Q: The target is a bacterial acetyltransferase: MILQGVDSKVAPSFPLKNRVARVLWGIAYVLFFLPTPRPFHAWRRGILRVFGARIGAGAHIYPRVRIWAPWNLSIGDLAGVANGVTLYSMEMIVLGERCVISQGAHLCTGSHDFNDPLFQLTAQPISIGRDAWICAEAFVCPGVQIEEGVVVGARSVVTRSLRESWTVYAGMPAKKISTRSGSGEKQ

The starting design is a 68-residue minibinder: QTFMEALFEFLEKNDSEEAFAKVLEEKYEAVMNSPDPDSPKGRAEAALIRLVYRAVVQGEDFFFGWHN

The two are predicted to dock like this:
Amino acid sequence: MILQGVDSKVAPSFPLKNRVARVLWGIAYVLFFLPTPRPFHAWRRGILRVFGARIGAGAHIYPRVRIWAPWNLSIGDLAGVANGVTLYSMEMIVLGERCVISQGAHLCTGSHDFNDPLFQLTAQPISIGRDAWICAEAFVCPGVQIEEGVVVGARSVVTRSLRESWTVYAGMPAKKISTRSGSGEKQ
Amino acid sequence: QTFMEALFEFLEKNDSEEAFAKVLEEKYEAVMNSPDPDSPKGRAEAALIRLVYRAVVQGEDFFFGWHN
């Protein structure tokens, strides 16, 4: 989808169809998503589904969540996405069942190749495992996969995939700092 | 079929950036050549066409302020 070989500083890096779709989403966002009362989760799920998102049952997506493209979202059942979160979905963002994305966190799929003379726009998908908890104001970089039950500490920067399930990571860059008891696991 | 699936399908079959830009340019000229371009309606139409041109043809992000 991202146009290759375009100087990103002077011309659009996405095809016309994407640019039209994003304008329509922006209008719908400011008119029908952003101004809604907090408990209106079902309404916001419906609006996102109209715009191509896959949203699971009972997911809570708060009104002040910024979404680049709903058609690049898959959000599992009972997931929570708090106010102030940015879902920078130039590429797919997959949120697992019951995961929690806390206030002000940022899931960033887009970047630039700073060694490219055109400053080529790039994007890589992000996945957050079921039962994971991305704490407040954490930043997740493009292409990161976070396994089931992982906790990312507040204001952490996740630069690489976090592959140990039920493990706590924190810092900049985020590193393992402890383990977490798994839901229903023994031993 | 979702709204977005239908929209993308339509745009893939009928997509031409040059044609889209020319339609906007023609509509703008029609407003400016109408009998009453400075009326509230004429000014509103001209402003909307310019907004759509900037957002779609030039790629400016008015609603979120993303810098890409």
């Amino acid at each position: 989808m991202i146009l290759q070989g375009v100087d990103s500083k002077v011309a659009p890096s996405f095809p016309l169809k994407n640019r039209v779709a994003r304008v329509l989403w922006g209008i719908a966002y400011v008119l029908f998503f952003l101004p809604t009362p907090r408990p209106f989760h079902a309404w916001r799920r419906g609006i996102l589904r109209v715009f191509g998102a896959r949203i699971g049952a009972g997911a809570h997506i708060y009104p002040r969540v910024r979404i680049w493209a709903p058609w690049n979202l898959s959000i599992g059942d009972l997931a929570g996405v708090a106010n102030g979160v940015t879902l920078y979905s130039m590429e797919m963002i997959v949120l697992g069942e019951r995961c929690v994305i806390s206030q002000g966190a940022h899931l960033c799929t887009g970047s630039h190749d700073f060694n490219d003379p055109l400053f080529q726009l790039t994007a890589q998908p992000i996945s957050i495992g079921r039962d994971a908890w991305i704490c407040a104001e954490a930043f997740v970089c493009p292409g990161v996969q976070i396994e089931e039950g992982v906790v990312v500490g507040a204001r952490s920067v996740v630069t690489r995939s976090l592959r140990e399930s039920w493990t706590v990571y924190a810092g900049m860059p985020a590193k393992k700092i402890s383990t977490r008891s798994g839901s229903g696991e023994k031993q | 079929q979702t709204f977005m699936e239908a929209l993308f399908e339509f745009l893939e079959k009928n997509d031409s950036e040059e044609a889209f830009a020319k339609v906007l340019e023609e509509k703008y000229e029609a407003v400016m050549n109408s009998p009453d371009p400075d009326s509230p309606k004429g000014r509103a139409e001209a402003a909307l066409i310019r907004l759509v041109y900037r957002a779609v043809v030039q790629g400016e992000d008015f609603f979120f302020g993303w810098h890409n």

Where do they meet?

A: Mainly along a helical stretch of the target from L16 to V30, where hydrophobic side chains lie beside positively charged K17, R19 and R22. The binder's tail reaches a further patch around target R66, W68 and Y88. All structures and binding outcomes here are computed predictions, not measurements.

Q: With the starting design as the baseline, what does E17V do in the binder's second helix?

A: Predicted binding is stronger. The glutamate forms a salt bridge with target R19, whereas valine rests against target P12 and L16, suggesting that nonpolar contact is worth more here. This variant becomes the baseline.

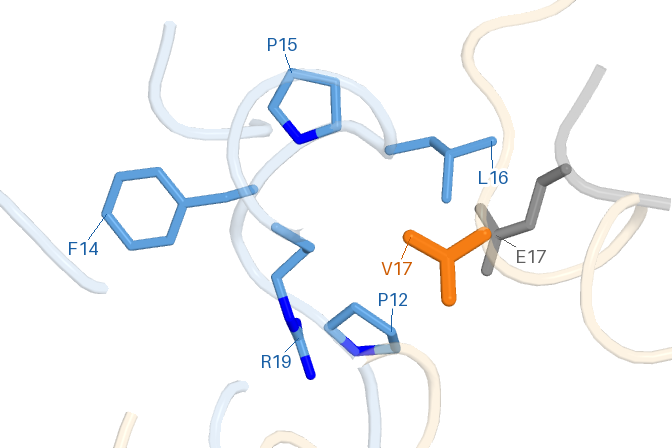
E17V, with the old side chain gray, the new one orange, and target P12, L16 and R19 among the blue residues. These views use one predicted model apiece and draw its polar contacts as dashes; a bond that most other predictions lack is treated as absent in the text.

Q: What about Q58D+F63V?

A: The pair is predicted to bind more tightly and is kept. Binder position 58, in the third helix, only grazes target R19 either way. In the tail, V63 retains target G26 and V30 but trades I27 for Y29. Neither replacement can be credited alone.

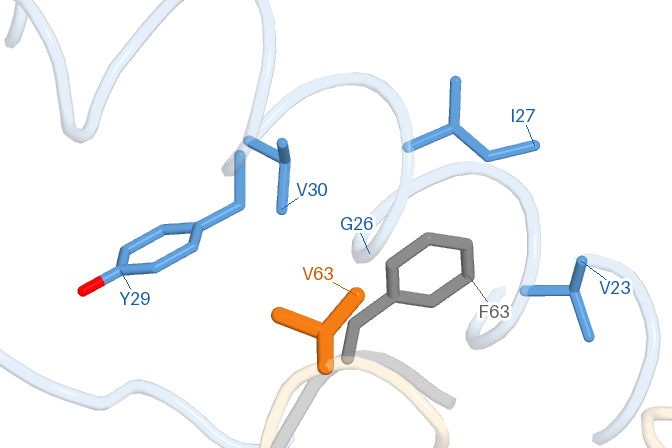
F63V beside target G26, I27, Y29 and V30.

Q: And A55G+V63F?

A: Predicted binding is weaker, so the baseline stays. Binder F63 regains target I27 in place of Y29, while position 55, in the third helix, remains in marginal contact. Binder F10 and L11 lose target L16, which may contribute.

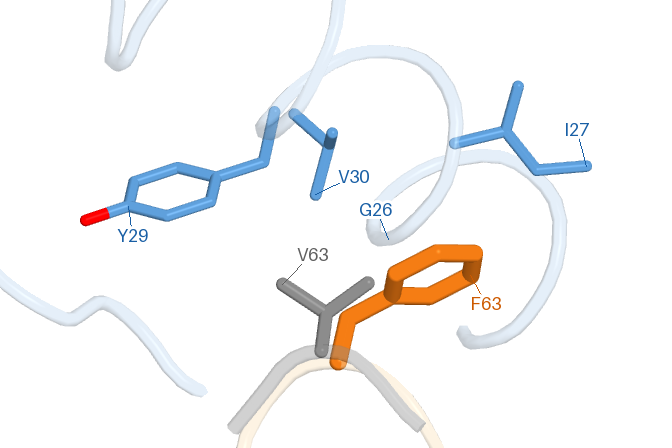
V63F with target G26, I27, Y29 and V30.

Q: How does V23W+V52L+V63F fare?

A: It is predicted to boost binding, and all three replacements carry forward. In the third helix, L52 reaches target V23, which the shorter valine does not. Binder F63 again meets target I27, and binder W23, like the valine before it, has no lasting target contact. Binder M4, F20 and L51 gain target L24, V20 and I27 respectively, so broader hydrophobic coverage may explain the combined effect.

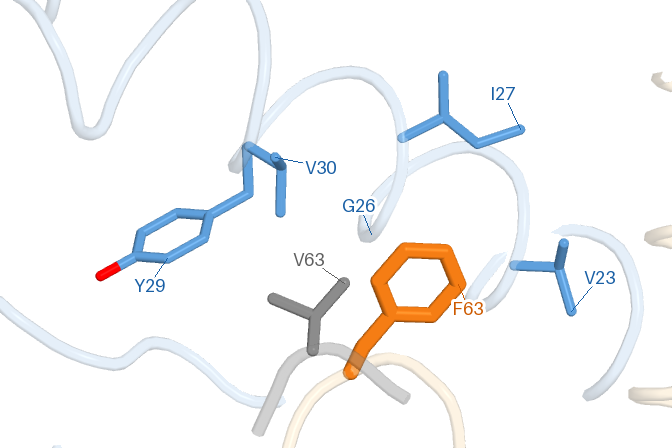
V63F near target V23, G26, I27 and V30.

Q: What does L48K do in the third helix?

A: This variant is predicted to bind more weakly and is set aside. Leucine brushes target L24 and I27, but lysine finds no stable partner, and binder L51 loses I27. A charge probably suits this hydrophobic edge poorly.

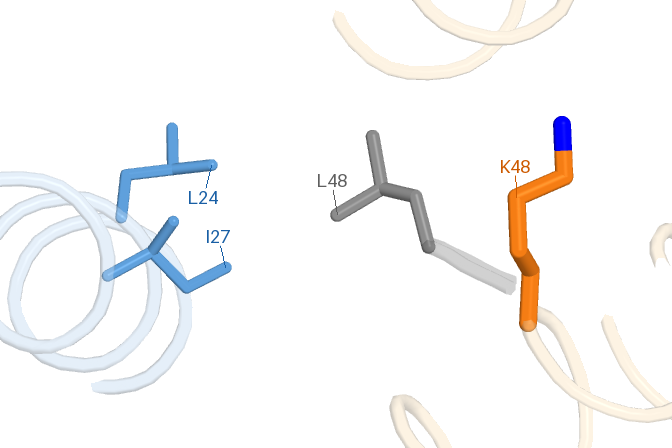
L48K beside target L24 and I27.

Q: What about A55G+F62P?

A: Predicted binding is stronger, making this the baseline. Glycine loosens the alanine's contact with target V23, and tail position 62 engages the target neither before nor after. Binder D61 gains a salt bridge with target R22. Proline might help by restricting the tail's shape, though its effect is not isolated.

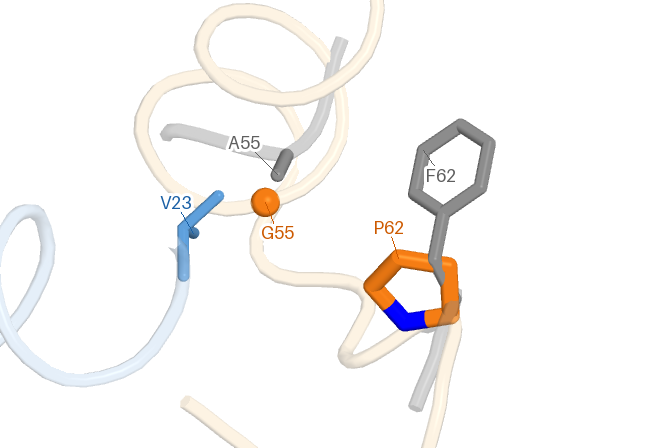
A55G+F62P with target V23.

Q: And S16K+G59Q+F64W?

A: Predicted binding is far weaker, and the baseline stands. Beforehand, binder loop residues S16 and G59 skim target L16 and R19 respectively, while F64 lies against target W25, Y29 and R66. The variant cannot be placed reliably on the target, so its contacts offer no explanation.

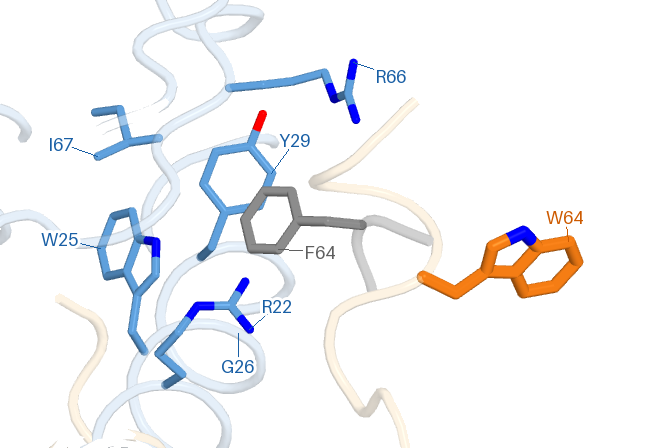
F64W overlaid on the baseline pose, with target W25, Y29 and R66.

Q: What does F8R do in the first helix?

A: Predicted binding is essentially unchanged. Neither side chain holds a consistent contact with the target in this setting, which fits that indifference. The baseline keeps F8.

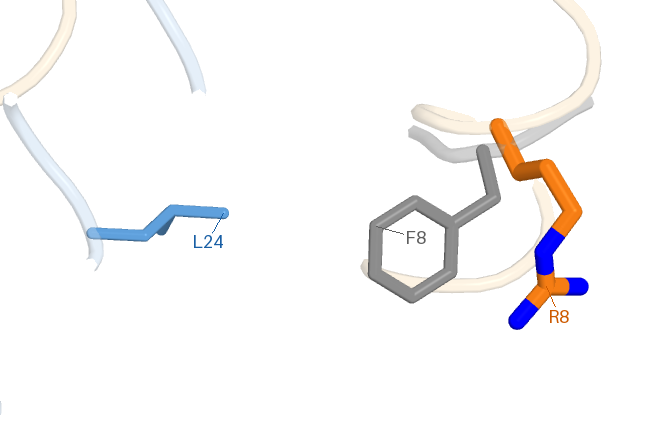
F8R near target L24.

Q: And L11V, in the same helix?

A: It is predicted to bind more tightly and is adopted. Valine keeps target L16 and V20 but gives up K17, which now forms a salt bridge with binder E12. Binder F8 and F10 also gain target L24 and L16 respectively. The smaller side chain may let its neighbors settle closer.

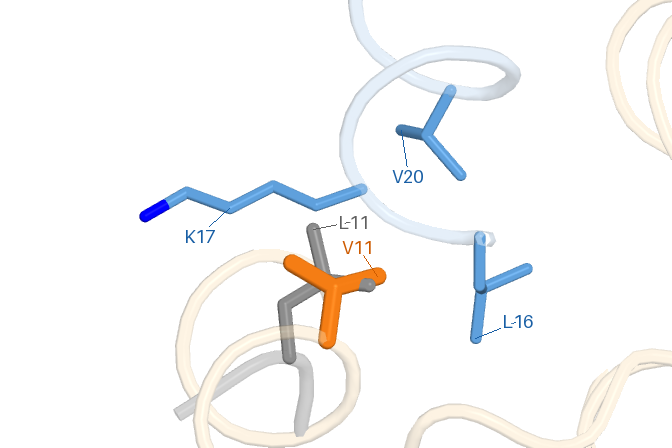
L11V with target L16, K17 and V20.

Q: How about D61Y+N68F in the tail?

A: Together they are predicted to diminish binding, so neither is kept. Y61 touches target R22 and V23 but forfeits the salt bridge. Binder position 68 abandons hydrogen bonds with target R19 and R22 and moves to M90, H112 and L121. Binder F64 also loses its backbone hydrogen bond to target R66. The new contacts apparently fail to repay these polar losses.

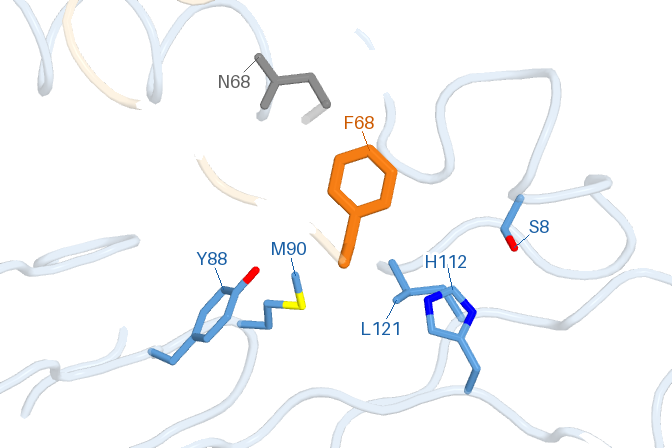
N68F, with the old binder overlaid on the new pose, near target M90, H112 and L121.

Q: What happens with D61S+F64S?

A: Predicted binding is weaker, and the baseline holds. S61 loses the salt bridge with target R22. S64 preserves the backbone hydrogen bond to target R66 but lacks the ring that lies against W25, Y29 and R66. Either loss could be responsible.

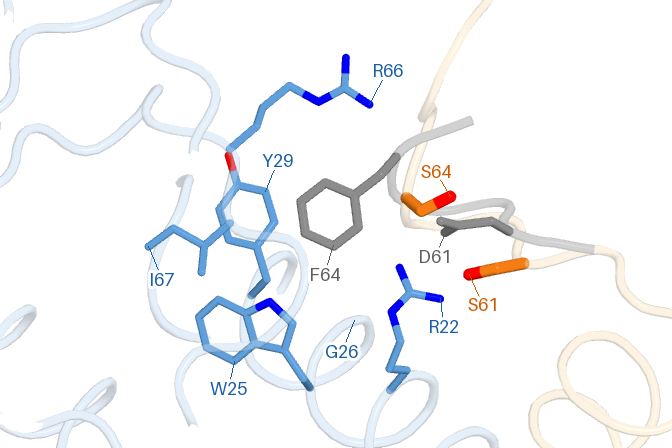
D61S+F64S with target R22, W25, Y29 and R66.

Q: What about L48Y?

A: It is predicted to bind more weakly and is dropped. Tyrosine makes fuller contact with target I27 than leucine does, so the local contacts do not explain the result. Farther away, binder N68 loses its hydrogen bond to target R22.

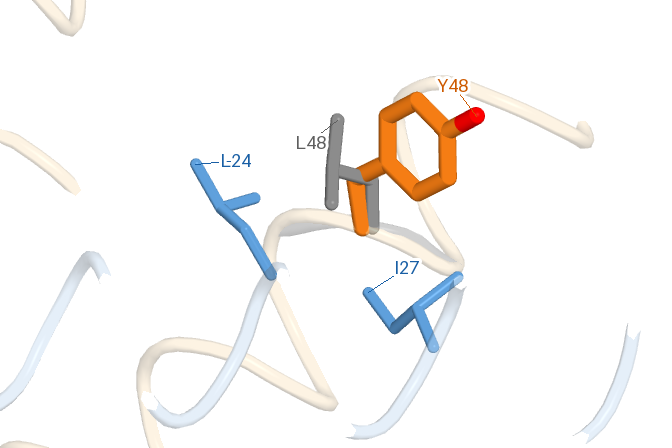
L48Y beside target L24 and I27.

Q: And V11W+F63T?

A: The pair is predicted to diminish binding sharply and is not kept. Binder W11 holds target V20 but leaves L16 for K17 and A21. T63 retains only target G26, losing I27 and V30, and binder F64 comes off target W25 and Y29. Hydrophobic contact erodes at both ends of the target's helical stretch, a plausible cause that cannot be assigned to one replacement.

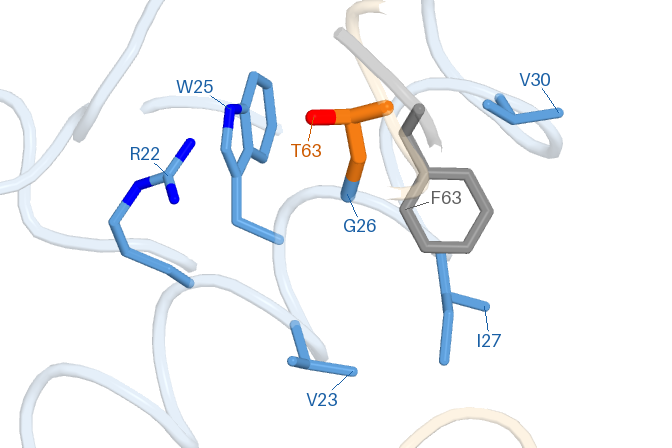
F63T near target G26, I27 and V30.

Q: What does V56N do in the third helix?

A: Predicted binding is much weaker, so valine stays. Asparagine keeps the valine's contacts with target R19 and V20, and even adds L16 and a hydrogen bond to the V20 backbone. The cost may come from burying a polar amide among hydrophobic groups. Binder F64 also loses target W25.

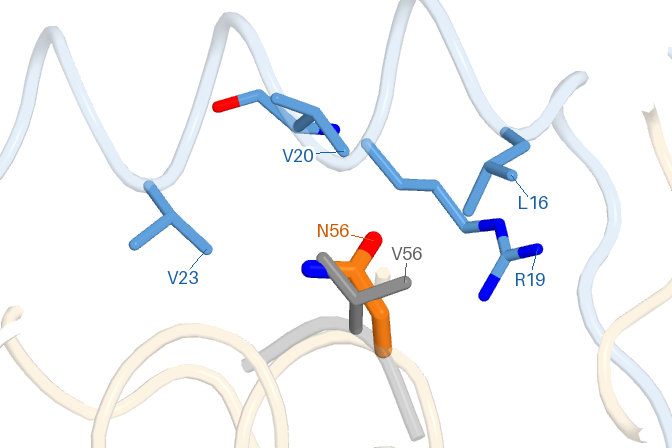
V56N with target L16, R19, V20 and V23.

Q: And V56W?

A: This variant is predicted to bind far more weakly and is discarded. Valine fits against target R19 and V20, but with tryptophan no dependable arrangement emerges. The large ring may simply lack room.

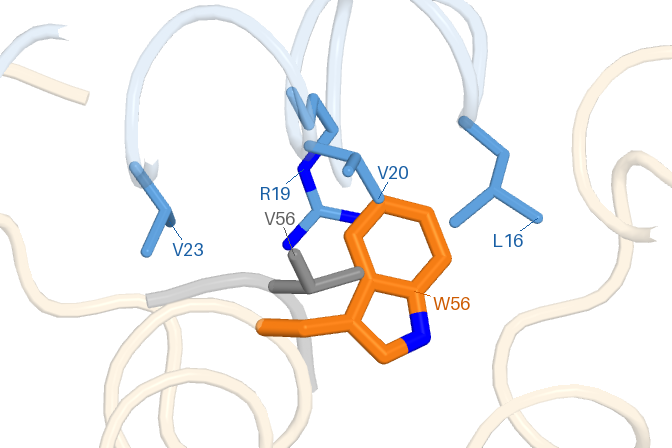
V56W with target L16, R19, V20 and V23.

Q: Which design comes out best overall?

A: The one carrying L11V+E17V+V23W+V52L+A55G+Q58D+F62P, whose predicted binding is far stronger than the starting design's: QTFMEALFEFVEKNDSVEAFAKWLEEKYEAVMNSPDPDSPKGRAEAALIRLLYRGVVDGEDPFFGWHN

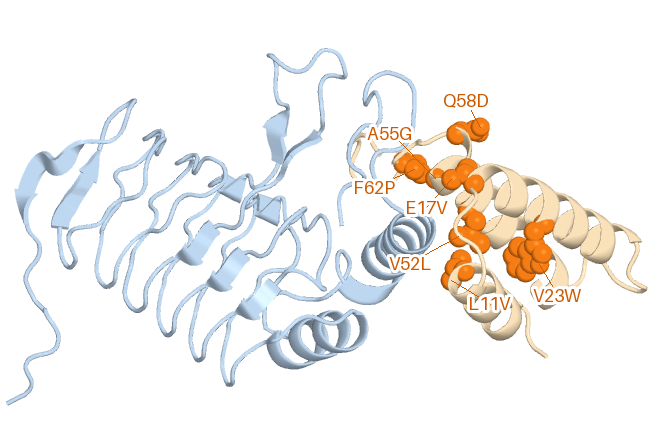
The final complex, with the target pale blue, the binder pale orange, and side chains that differ from the start as orange spheres.

Q: What does this target want from a binder?

A: The predictions favor hydrophobic coverage of its helical stretch. Binder L7, F10, V11 and F20 cover the patch at target L16 and V20, binder M4 and F8 meet target L24, and binder L51 and L52 meet target I27 and V23. Compact, nonpolar valine is favored over the alternatives tried at binder positions 11, 17 and 56.

In the tail, the favored design sets aromatic F63 against target G26, I27 and V30, F64 against target W25 and Y29, and W66 against the patch around target W68 and Y88. Valine also appears workable at 63, and W66 is never varied. Binder E12 and D61 supply negative charges for target K17 and R22.

The predictions disfavor asparagine or tryptophan at binder position 56, and lysine or tyrosine at 48. With less certainty, since those replacements come in pairs, they also disfavor small polar residues at 63 or 64 and giving up the tail's polar links to target R22.